# Designing a minibinder against N-acetylglucosamine-1-phosphate uridyltransferase

The target is N-acetylglucosamine-1-phosphate uridyltransferase from *Paenibacillus pini* JCM 16418.

Target sequence: MRPGTKLGEEVKIGDFVEVKNAKIDDGSKVSHLSYIGDASIGKNVNVGCGAITVNYDGYNKFMTEIEDDAFIGSNVNLIAPLKVGKGAYVVAGSTITQSVSENDLAIARKRQENKPGYAEKIRSRAKATKANKDKE

Starting minibinder: SPAEDERLRQEMVAMFRNAAAAFGDTPVGEAFRQMARQAENAQSREEMRRLWAQFKQFMDQHMNR

Modelled complex:
């Protein structure tokens, strides 16, 4: 554990987790591959794998606060200053730059687009590229 | 176990690619793309630990000073 870190009771920390200058309160879980720095995490929070806090903008340091019962999905980037409200749900893959109100859902990732038939175009281009390389 | 190591490797790749996408065509985004490529090529848990240490150092120096 890095200096400044305080863990409550029944906190679970996965492999390959860095916790730096952070408080994590009772019953919370931080899954593997997460970097949690300069943060306050309440009780019974779930932090999915690959979650990253960012507290430095090149000039100033800021804090991230995650309140009780919040759910932080996998591969979420949390950009301080930031408050994730009690019971809020942050959808996996999101990059969050604005505070999230209590019990709100936050989703901040590119909307899925399905391009009909496009996979075949990709394969055709790949075959053409390979054929050109093989002509040597 | 070998199965757990492969799952960890794939999760490291996904984490670095997701972070790279969030930071786009910037030096930070390129750093994450490079770490994703290293994770793709990691062949042992020890290589993954070294990459994790590199990532921690990057975060400490550039994103959570």
């Amino acid at each position: 554990m890095r200096p400044g870190t305080k863990l409550g009771e029944e906190v679970k920390i996965g492999d390959f987790v860095e916790v730096k200058n952070a408080k994590i309160d009772d019953g919370s879980k931080v899954s593997h591959l997460s970097y949690i720095g300069d943060a306050s995490i309440g009780k019974n929070v779930n932090v999915g794998c690959g979650a990253i806090t960012v507290n430095y903008d090149g000039y100033n340091k800021f804090m991230t606060e995650i309140e009780d019962d919040a759910f932080i999905g996998s591969n979420v980037n949390l950009i301080a200053p930031l408050k994730v409200g009690k019971g809020a749900y942050v959808v996996a893959g999101s990059t969050i730059t604005q505070s999230v109100s209590e019990n709100d859902l936050a989703i901040a990732r590119k909307r899925q687009e399905n391009k009909p038939g496009y996979a075949e175009k990709i394969r055709s281009r790949a075959k053409a590229t390979k054929a050109n390389k093989d002509k040597e | 176990s070998p199965a757990e190591d492969e799952r960890l490797r794939q999760e490291m790749v996904a984490m670095f690619r997701n972070a790279a996408a969030a930071f786009g065509d910037t030096p930070v985004g390129e750093a994450f793309r490079q770490m994703a490529r290293q994770a793709e090529n990691a062949q042992s848990r020890e290589e993954m630990r070294r990459l994790w240490a590199q990532f921690k150092q990057f975060m400490d120096q550039h994103m959570n000073r």

All structures here are computed models, so every effect on binding is a prediction rather than a measurement.

## The faces of helices 1 and 3

Round 1 introduces M15Q and N18Y, and the predicted affinity they confer trails that of the parent sequence, here the starting design. In binder helix 1, Met15 lies against target Leu33 and Gly50; glutamine trades the Leu33 packing for a hydrogen bond to that residue's backbone. Binder Tyr18 reaches target Gly93 but lacks asparagine's bond to the Asn75 backbone. Either exchange could be responsible.

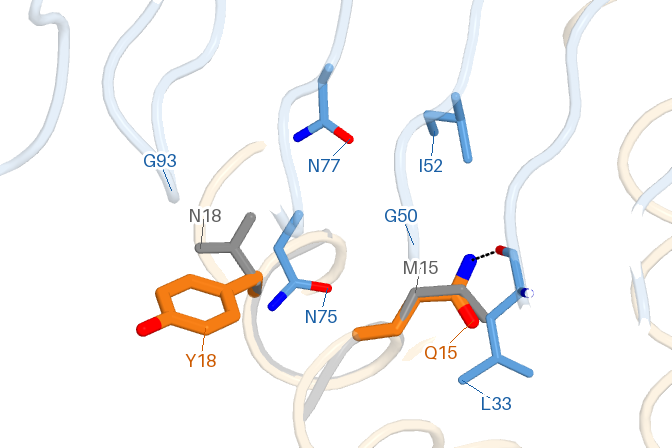
M15Q and N18Y near target Leu33, Gly50, Asn75 and Gly93, with old side chains gray, new ones orange and target residues blue. In every panel, a dashed line is a polar contact in that particular model; the text follows the consensus of the predictions, so the two can differ.

In round 2, the A19M and F55Y variant's predicted affinity decreases sharply. Binder Ala19 only grazes target Ile52 and Asn77, while Phe55, in helix 3, rests on target Tyr35 and Ile52. An added hydroxyl may suit that nonpolar surface poorly, but the variant has no reliable pose in which to check.

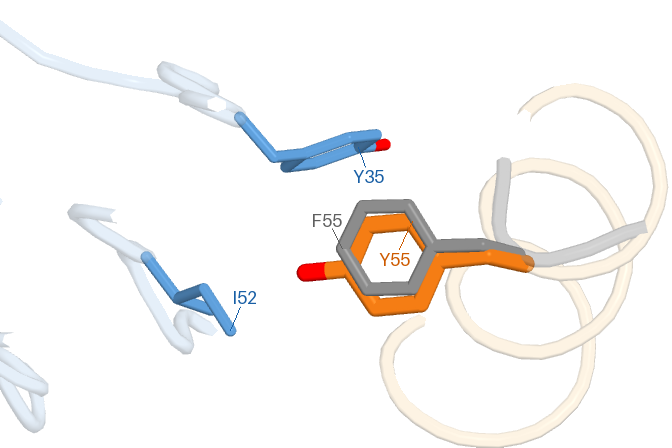
F55Y overlaid on the parent's pose, beside target Tyr35 and Ile52.

In round 3, the binder bearing R7S and M15F is predicted to engage the target less tightly than the parent sequence does. Binder Ser7 gives up a marginal contact with target His32. Phe15 keeps methionine's partners and adds target Ile52, but binder Met59 loses Ile52 and Trp52 loses target Val17. The rigid ring may gain its contact at other residues' expense.

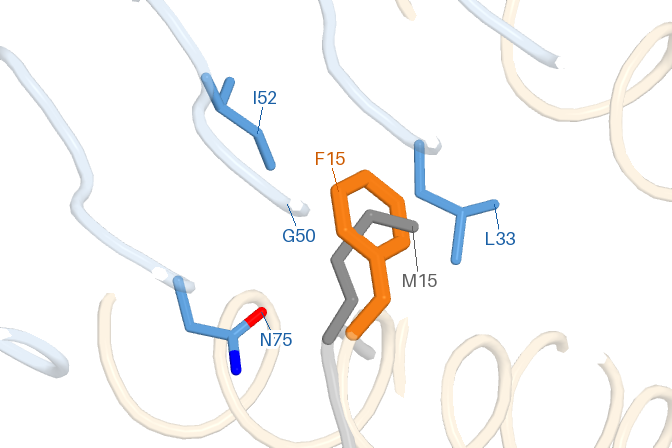
M15F among target Leu33, Gly50 and Ile52.

In round 4, predicted affinity after M59I and M63A stands far below that of the parent sequence. Binder Met59 covers target Tyr35 and Ile52, and Met63 packs against target Val54 while its backbone bonds to Asn55 and Tyr56. No dependable pose emerges, but the shorter replacements plausibly leave this hydrophobic surface underfilled.

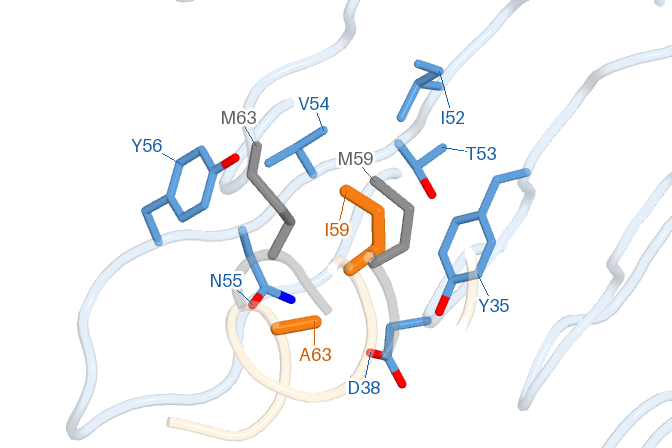
M59I and M63A with target Tyr35, Ile52, Val54, Asn55 and Tyr56.

In round 5, the predicted affinity conferred by M15R and R65H roughly equals that of the parent sequence, which is retained. Binder Arg15 leaves target Leu33, packs on Gly50 and Ile52, and hydrogen-bonds to Asn77 and the Gly50 backbone. At the binder's C-terminus, His65 still meets target Tyr56 but lacks the backbone bond to Lys61. Gains and losses may cancel.

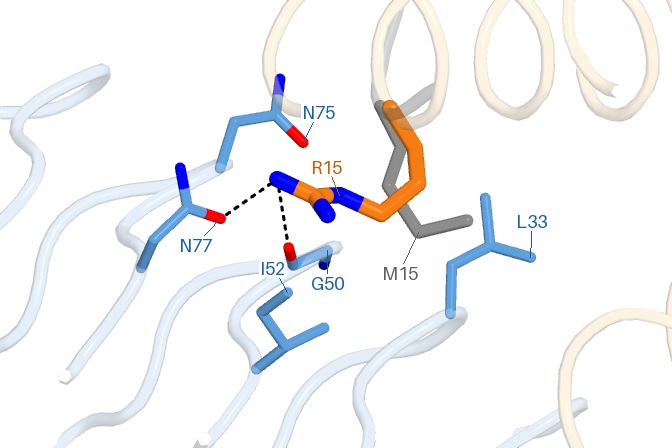
M15R near target Leu33, Gly50, Ile52 and Asn77.

In round 6, the F55N and M63Q variant's predicted affinity falls steeply. Amides replace the binder's hydrophobic contacts with target Tyr35, Ile52 and Val54. Burying an amide without a hydrogen-bond partner is costly, a reasonable explanation, although the variant's placement is too uncertain to confirm it.

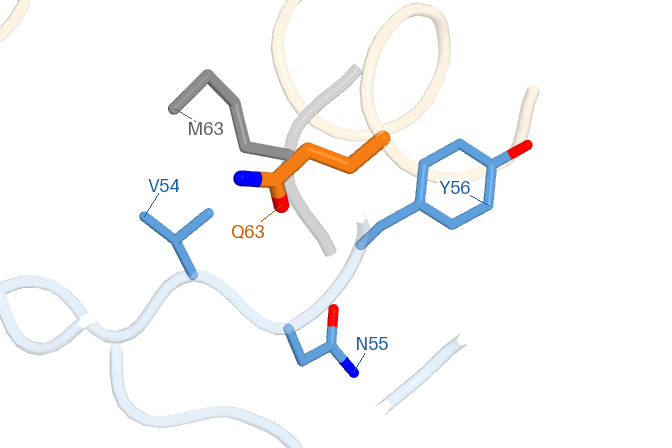
M63Q superimposed on the parent's pose, beside target Val54, Asn55 and Tyr56.

## The interface margins and the binder's tail

In round 7, the binder bearing N18S and K56V is predicted to engage the target more tightly than the parent sequence does. Binder Ser18 preserves the bond to the target's Asn75 backbone with less packing. Val56 surrenders lysine's salt bridge to target Glu18, but still packs there and adds Tyr35. Exposed salt bridges often contribute little, so the nonpolar contact may be worth more, though neither mutation is tested alone. Both enter the parent sequence.

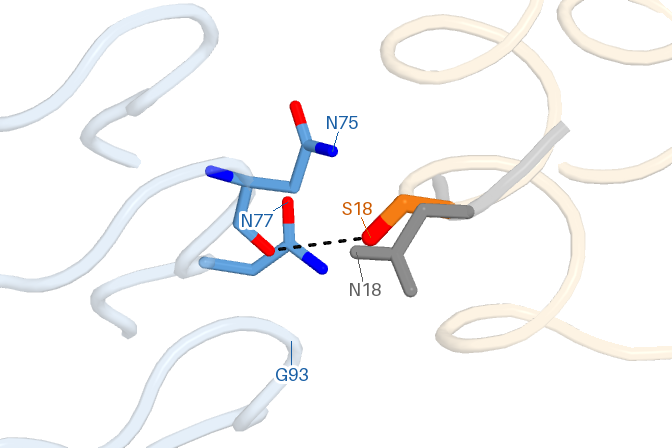
N18S beside target Asn75, Asn77 and Gly93.

In round 8, predicted affinity after E11V and N64F stands far below that of the new parent sequence. Binder Val11 exchanges a hydrogen bond to target His32 for packing on Leu33 and Cys49. In the tail, Asn64 bonds to target Lys20, Thr53 and Asn55, whereas phenylalanine merely brushes Val54 and Asp57. Binder Met63 also loses its backbone bonds, suggesting that the tail has come loose.

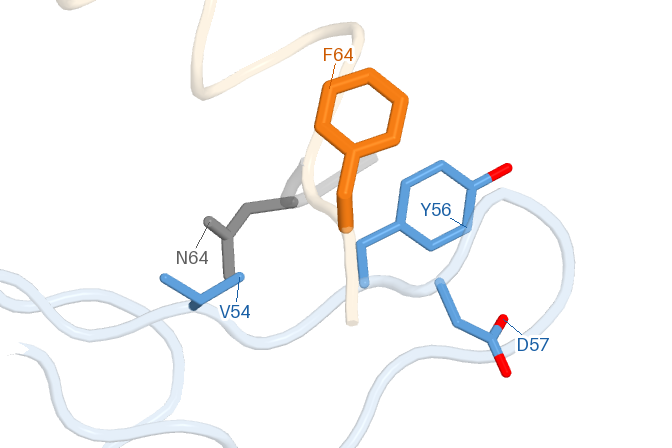
N64F near target Val54, Tyr56 and Asp57, with the old binder overlaid on the new pose.

In round 9, the predicted affinity conferred by S18P and M63F trails that of the parent sequence by a wide margin. Binder Phe63 keeps methionine's contacts with target Val54, Asn55 and Tyr56, while Pro18 loses the Asn75 bond and finds no lasting partner. Proline lacks a backbone NH and may distort helix 1, although a cost from the ring at 63 cannot be excluded.

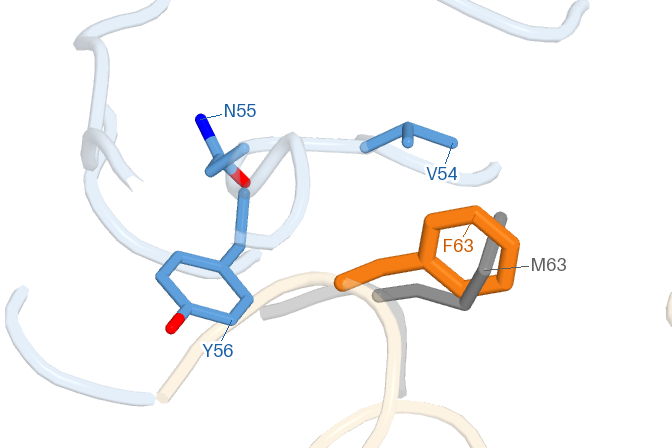
M63F against target Val54, Asn55 and Tyr56.

## Around target Tyr35, Ile52 and Asn77

In round 10, the A19K and F55H variant's predicted affinity decreases. Unlike alanine, binder Lys19 packs on target Ile52 and Asn77, and bonds to Asn77 and the Gly50 and Asn75 backbones. However, His55 loses phenylalanine's hold on target Tyr35, and binder residues 15, 18 and 22 shed contacts. The new polar bonds apparently cannot compensate.

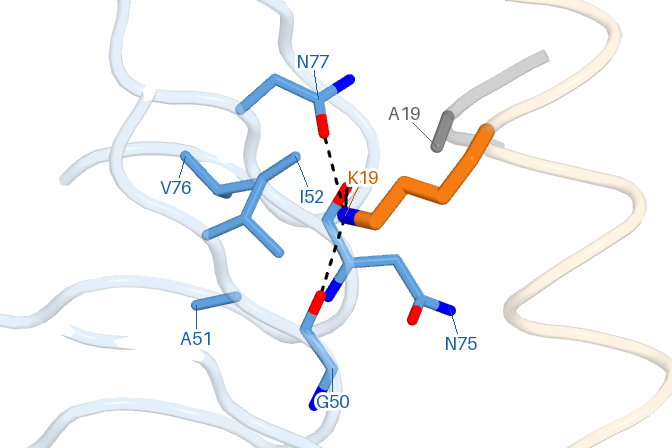
A19K among target Gly50, Ile52, Asn75 and Asn77.

In round 11, the binder bearing A22V and V56A is predicted to engage the target less tightly than the parent sequence does. Binder residue 22 shifts from target Thr95 to Asn77, and Ser18 loses its Asn75 bond. Ala56 still touches target Glu18 but no longer reaches Tyr35, consistent with that contact contributing in round 7.

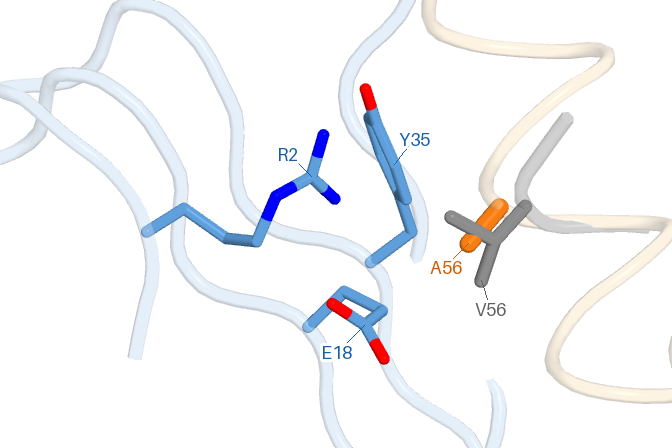
V56A beside target Glu18 and Tyr35.

In round 12, predicted affinity after A19L and M63L stands above that of the parent sequence. Binder Leu19 packs against target Ile52, which alanine scarcely reached, and Leu63 preserves methionine's packing and backbone bonds. Binder Asn64 gains bonds to target Lys20 and the Gly37 backbone, although Ser18 and Ala22 lose contacts and Asp60 loses its Lys20 salt bridge. Fuller hydrophobic cover and a better seated tail may both help. Both mutations are carried forward.

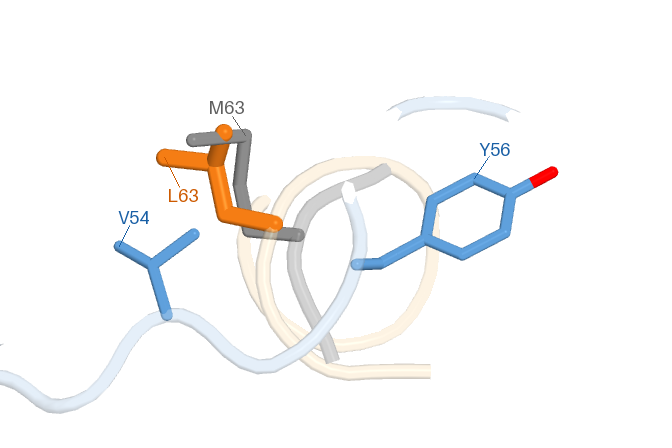
M63L with target Val54 and Tyr56.

## The tail and the target's Phe16 patch

In round 13, the predicted affinity conferred by L8I and R65E falls far short of that of the updated parent sequence. Binder Ile8 retains target Phe16 but loses Leu33. Glu65 forms a salt bridge with target Lys20, yet arginine's bonds to Asn55 and Tyr56 disappear, as do Asn64's bonds to the Lys20 side chain and the Gly37 and Thr53 backbones. The new charge pair may disrupt a more valuable network.

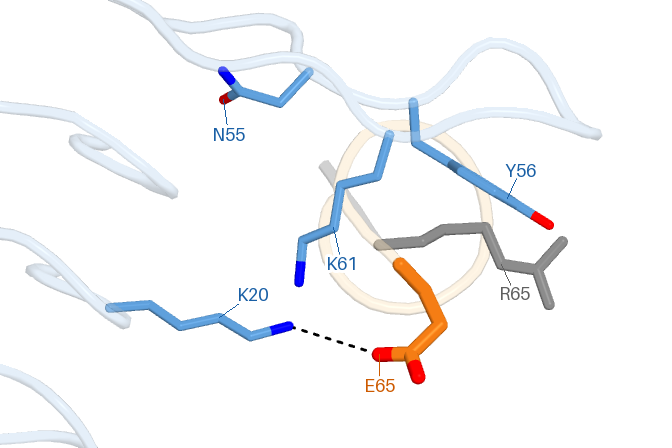
R65E near target Lys20, Asn55, Tyr56 and Lys61.

In round 14, the A22Y and N64H variant's predicted affinity is roughly maintained, and the parent sequence stays. Binder Tyr22 packs on target Ile79 and Thr95, where alanine made little contact. His64 keeps bonds to target Lys20 and Thr53, drops the one to Gly37, and adds Asp38 and Asn55. Unlike phenylalanine, histidine has ring nitrogens that can serve this polar site.

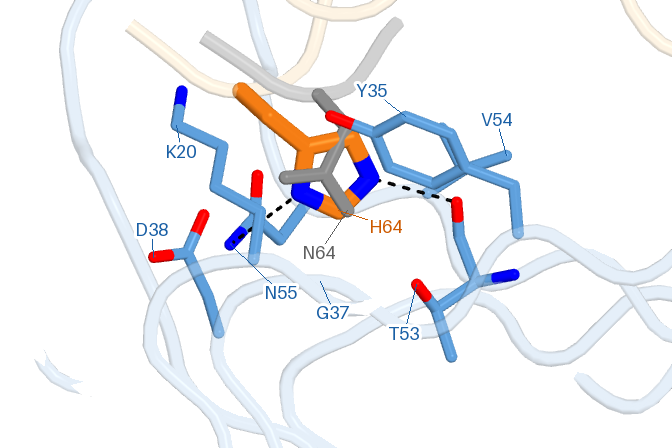
N64H among target Lys20, Tyr35, Asp38, Thr53 and Asn55.

In round 15, the binder bearing W52Y and M59G is predicted to engage the target far less tightly than the parent sequence does. Binder Trp52 spans target Phe16, Val17, Leu33 and Ser34; tyrosine keeps most of this packing and bonds to the nearby target backbone. Gly59 offers a backbone bond to target Tyr35 but no side chain to cover it or Ile52, and binder Asn64 loses bonds. Lost hydrophobic bulk and glycine's poor helix propensity are plausible causes.

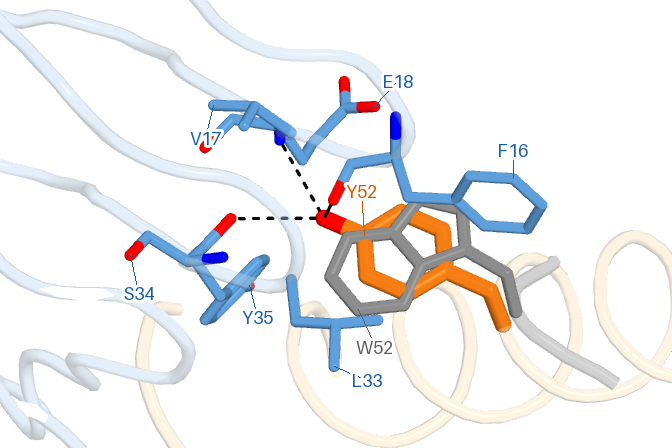
W52Y against target Phe16, Val17, Glu18, Leu33 and Ser34.

In round 16, predicted affinity after M12Y and M48Q stands below that of the parent sequence. Binder residue 12 still packs on target Leu33, and residue 48 still only skims Phe16. The contacts do not explain the decline.

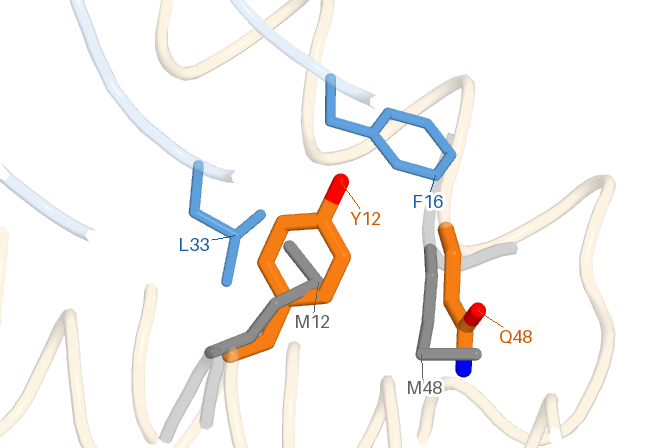
M12Y and M48Q near target Phe16 and Leu33.

## Binder positions facing Glu18, Ile52 and Thr95

In round 17, the predicted affinity conferred by L19M and V56K trails that of the parent sequence considerably. Binder Met19 keeps target Ile52. Lys56 restores the salt bridge to target Glu18 but abandons Tyr35, while binder Met15 and Trp52 lose some packing. With rounds 7 and 11, this points toward valine at 56, although each comparison includes a second mutation.

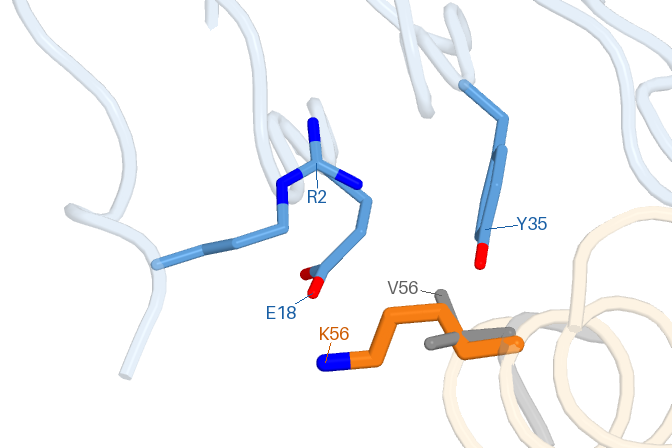
V56K beside target Arg2, Glu18 and Tyr35.

In round 18, the A22S and R49K variant's predicted affinity is essentially maintained, and neither mutation is kept. Binder Ser22 turns faint contacts with target Asn77 and Thr95 into hydrogen bonds, and Lys49 rests on target Phe16 as arginine does. The new bonds may simply replace bonds to water.

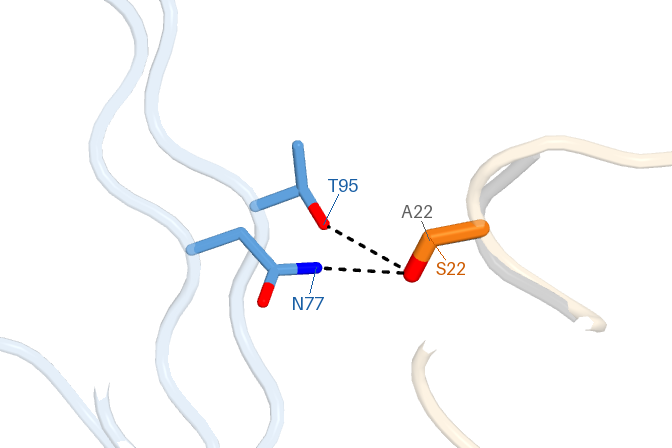
A22S with target Asn77 and Thr95.

## What the target wants from a binder

The best design is the round 12 variant, which carries N18S, A19L, K56V and M63L. Its interface is modeled with confidence, and its predicted affinity is far above that of the starting design.

Final sequence: SPAEDERLRQEMVAMFRSLAAAFGDTPVGEAFRQMARQAENAQSREEMRRLWAQFVQFMDQHLNR

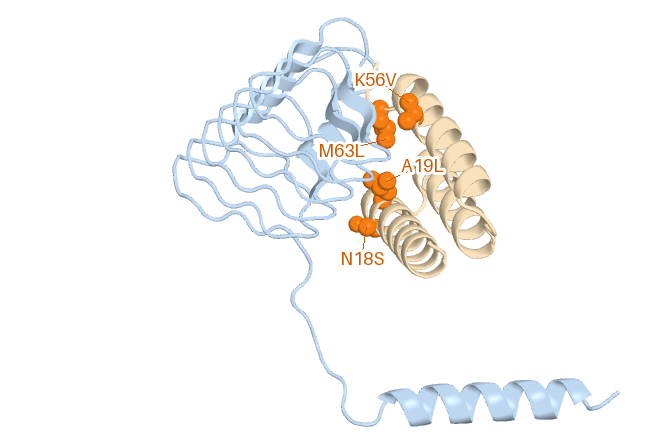
The final complex, with the target pale blue, the binder pale orange and side chains that differ from the start as orange spheres.

The predictions favor continuous hydrophobic cover, although paired mutations leave individual contributions uncertain. Binder Leu8, Met12, Met15 and Trp52 cover the target patch formed by Phe16 and Leu33. Leu19, Phe55, Val56 and Met59 cover target Tyr35 and Ile52, and Leu63 meets Val54.

Around this core, the models favor polar partners: binder Glu11 for target His32, Arg45 for Asp15, and Asp60 for Arg2 and Tyr35. In the tail, position 64 suits a hydrogen-bonding side chain, asparagine or histidine, facing target Lys20 and Thr53, while Arg65 bonds to Asn55 and Tyr56. Binder position 22 appears tolerant of both serine and tyrosine, and position 49 of lysine.

The predictions argue against more polar residues at binder position 55, shorter ones at 59, alanine or glutamine at 63, phenylalanine at 64, glutamate at 65 and proline within helix 1. Above all, they give little reward for a new hydrogen bond or salt bridge that comes at the expense of hydrophobic packing or the tail's existing bonds.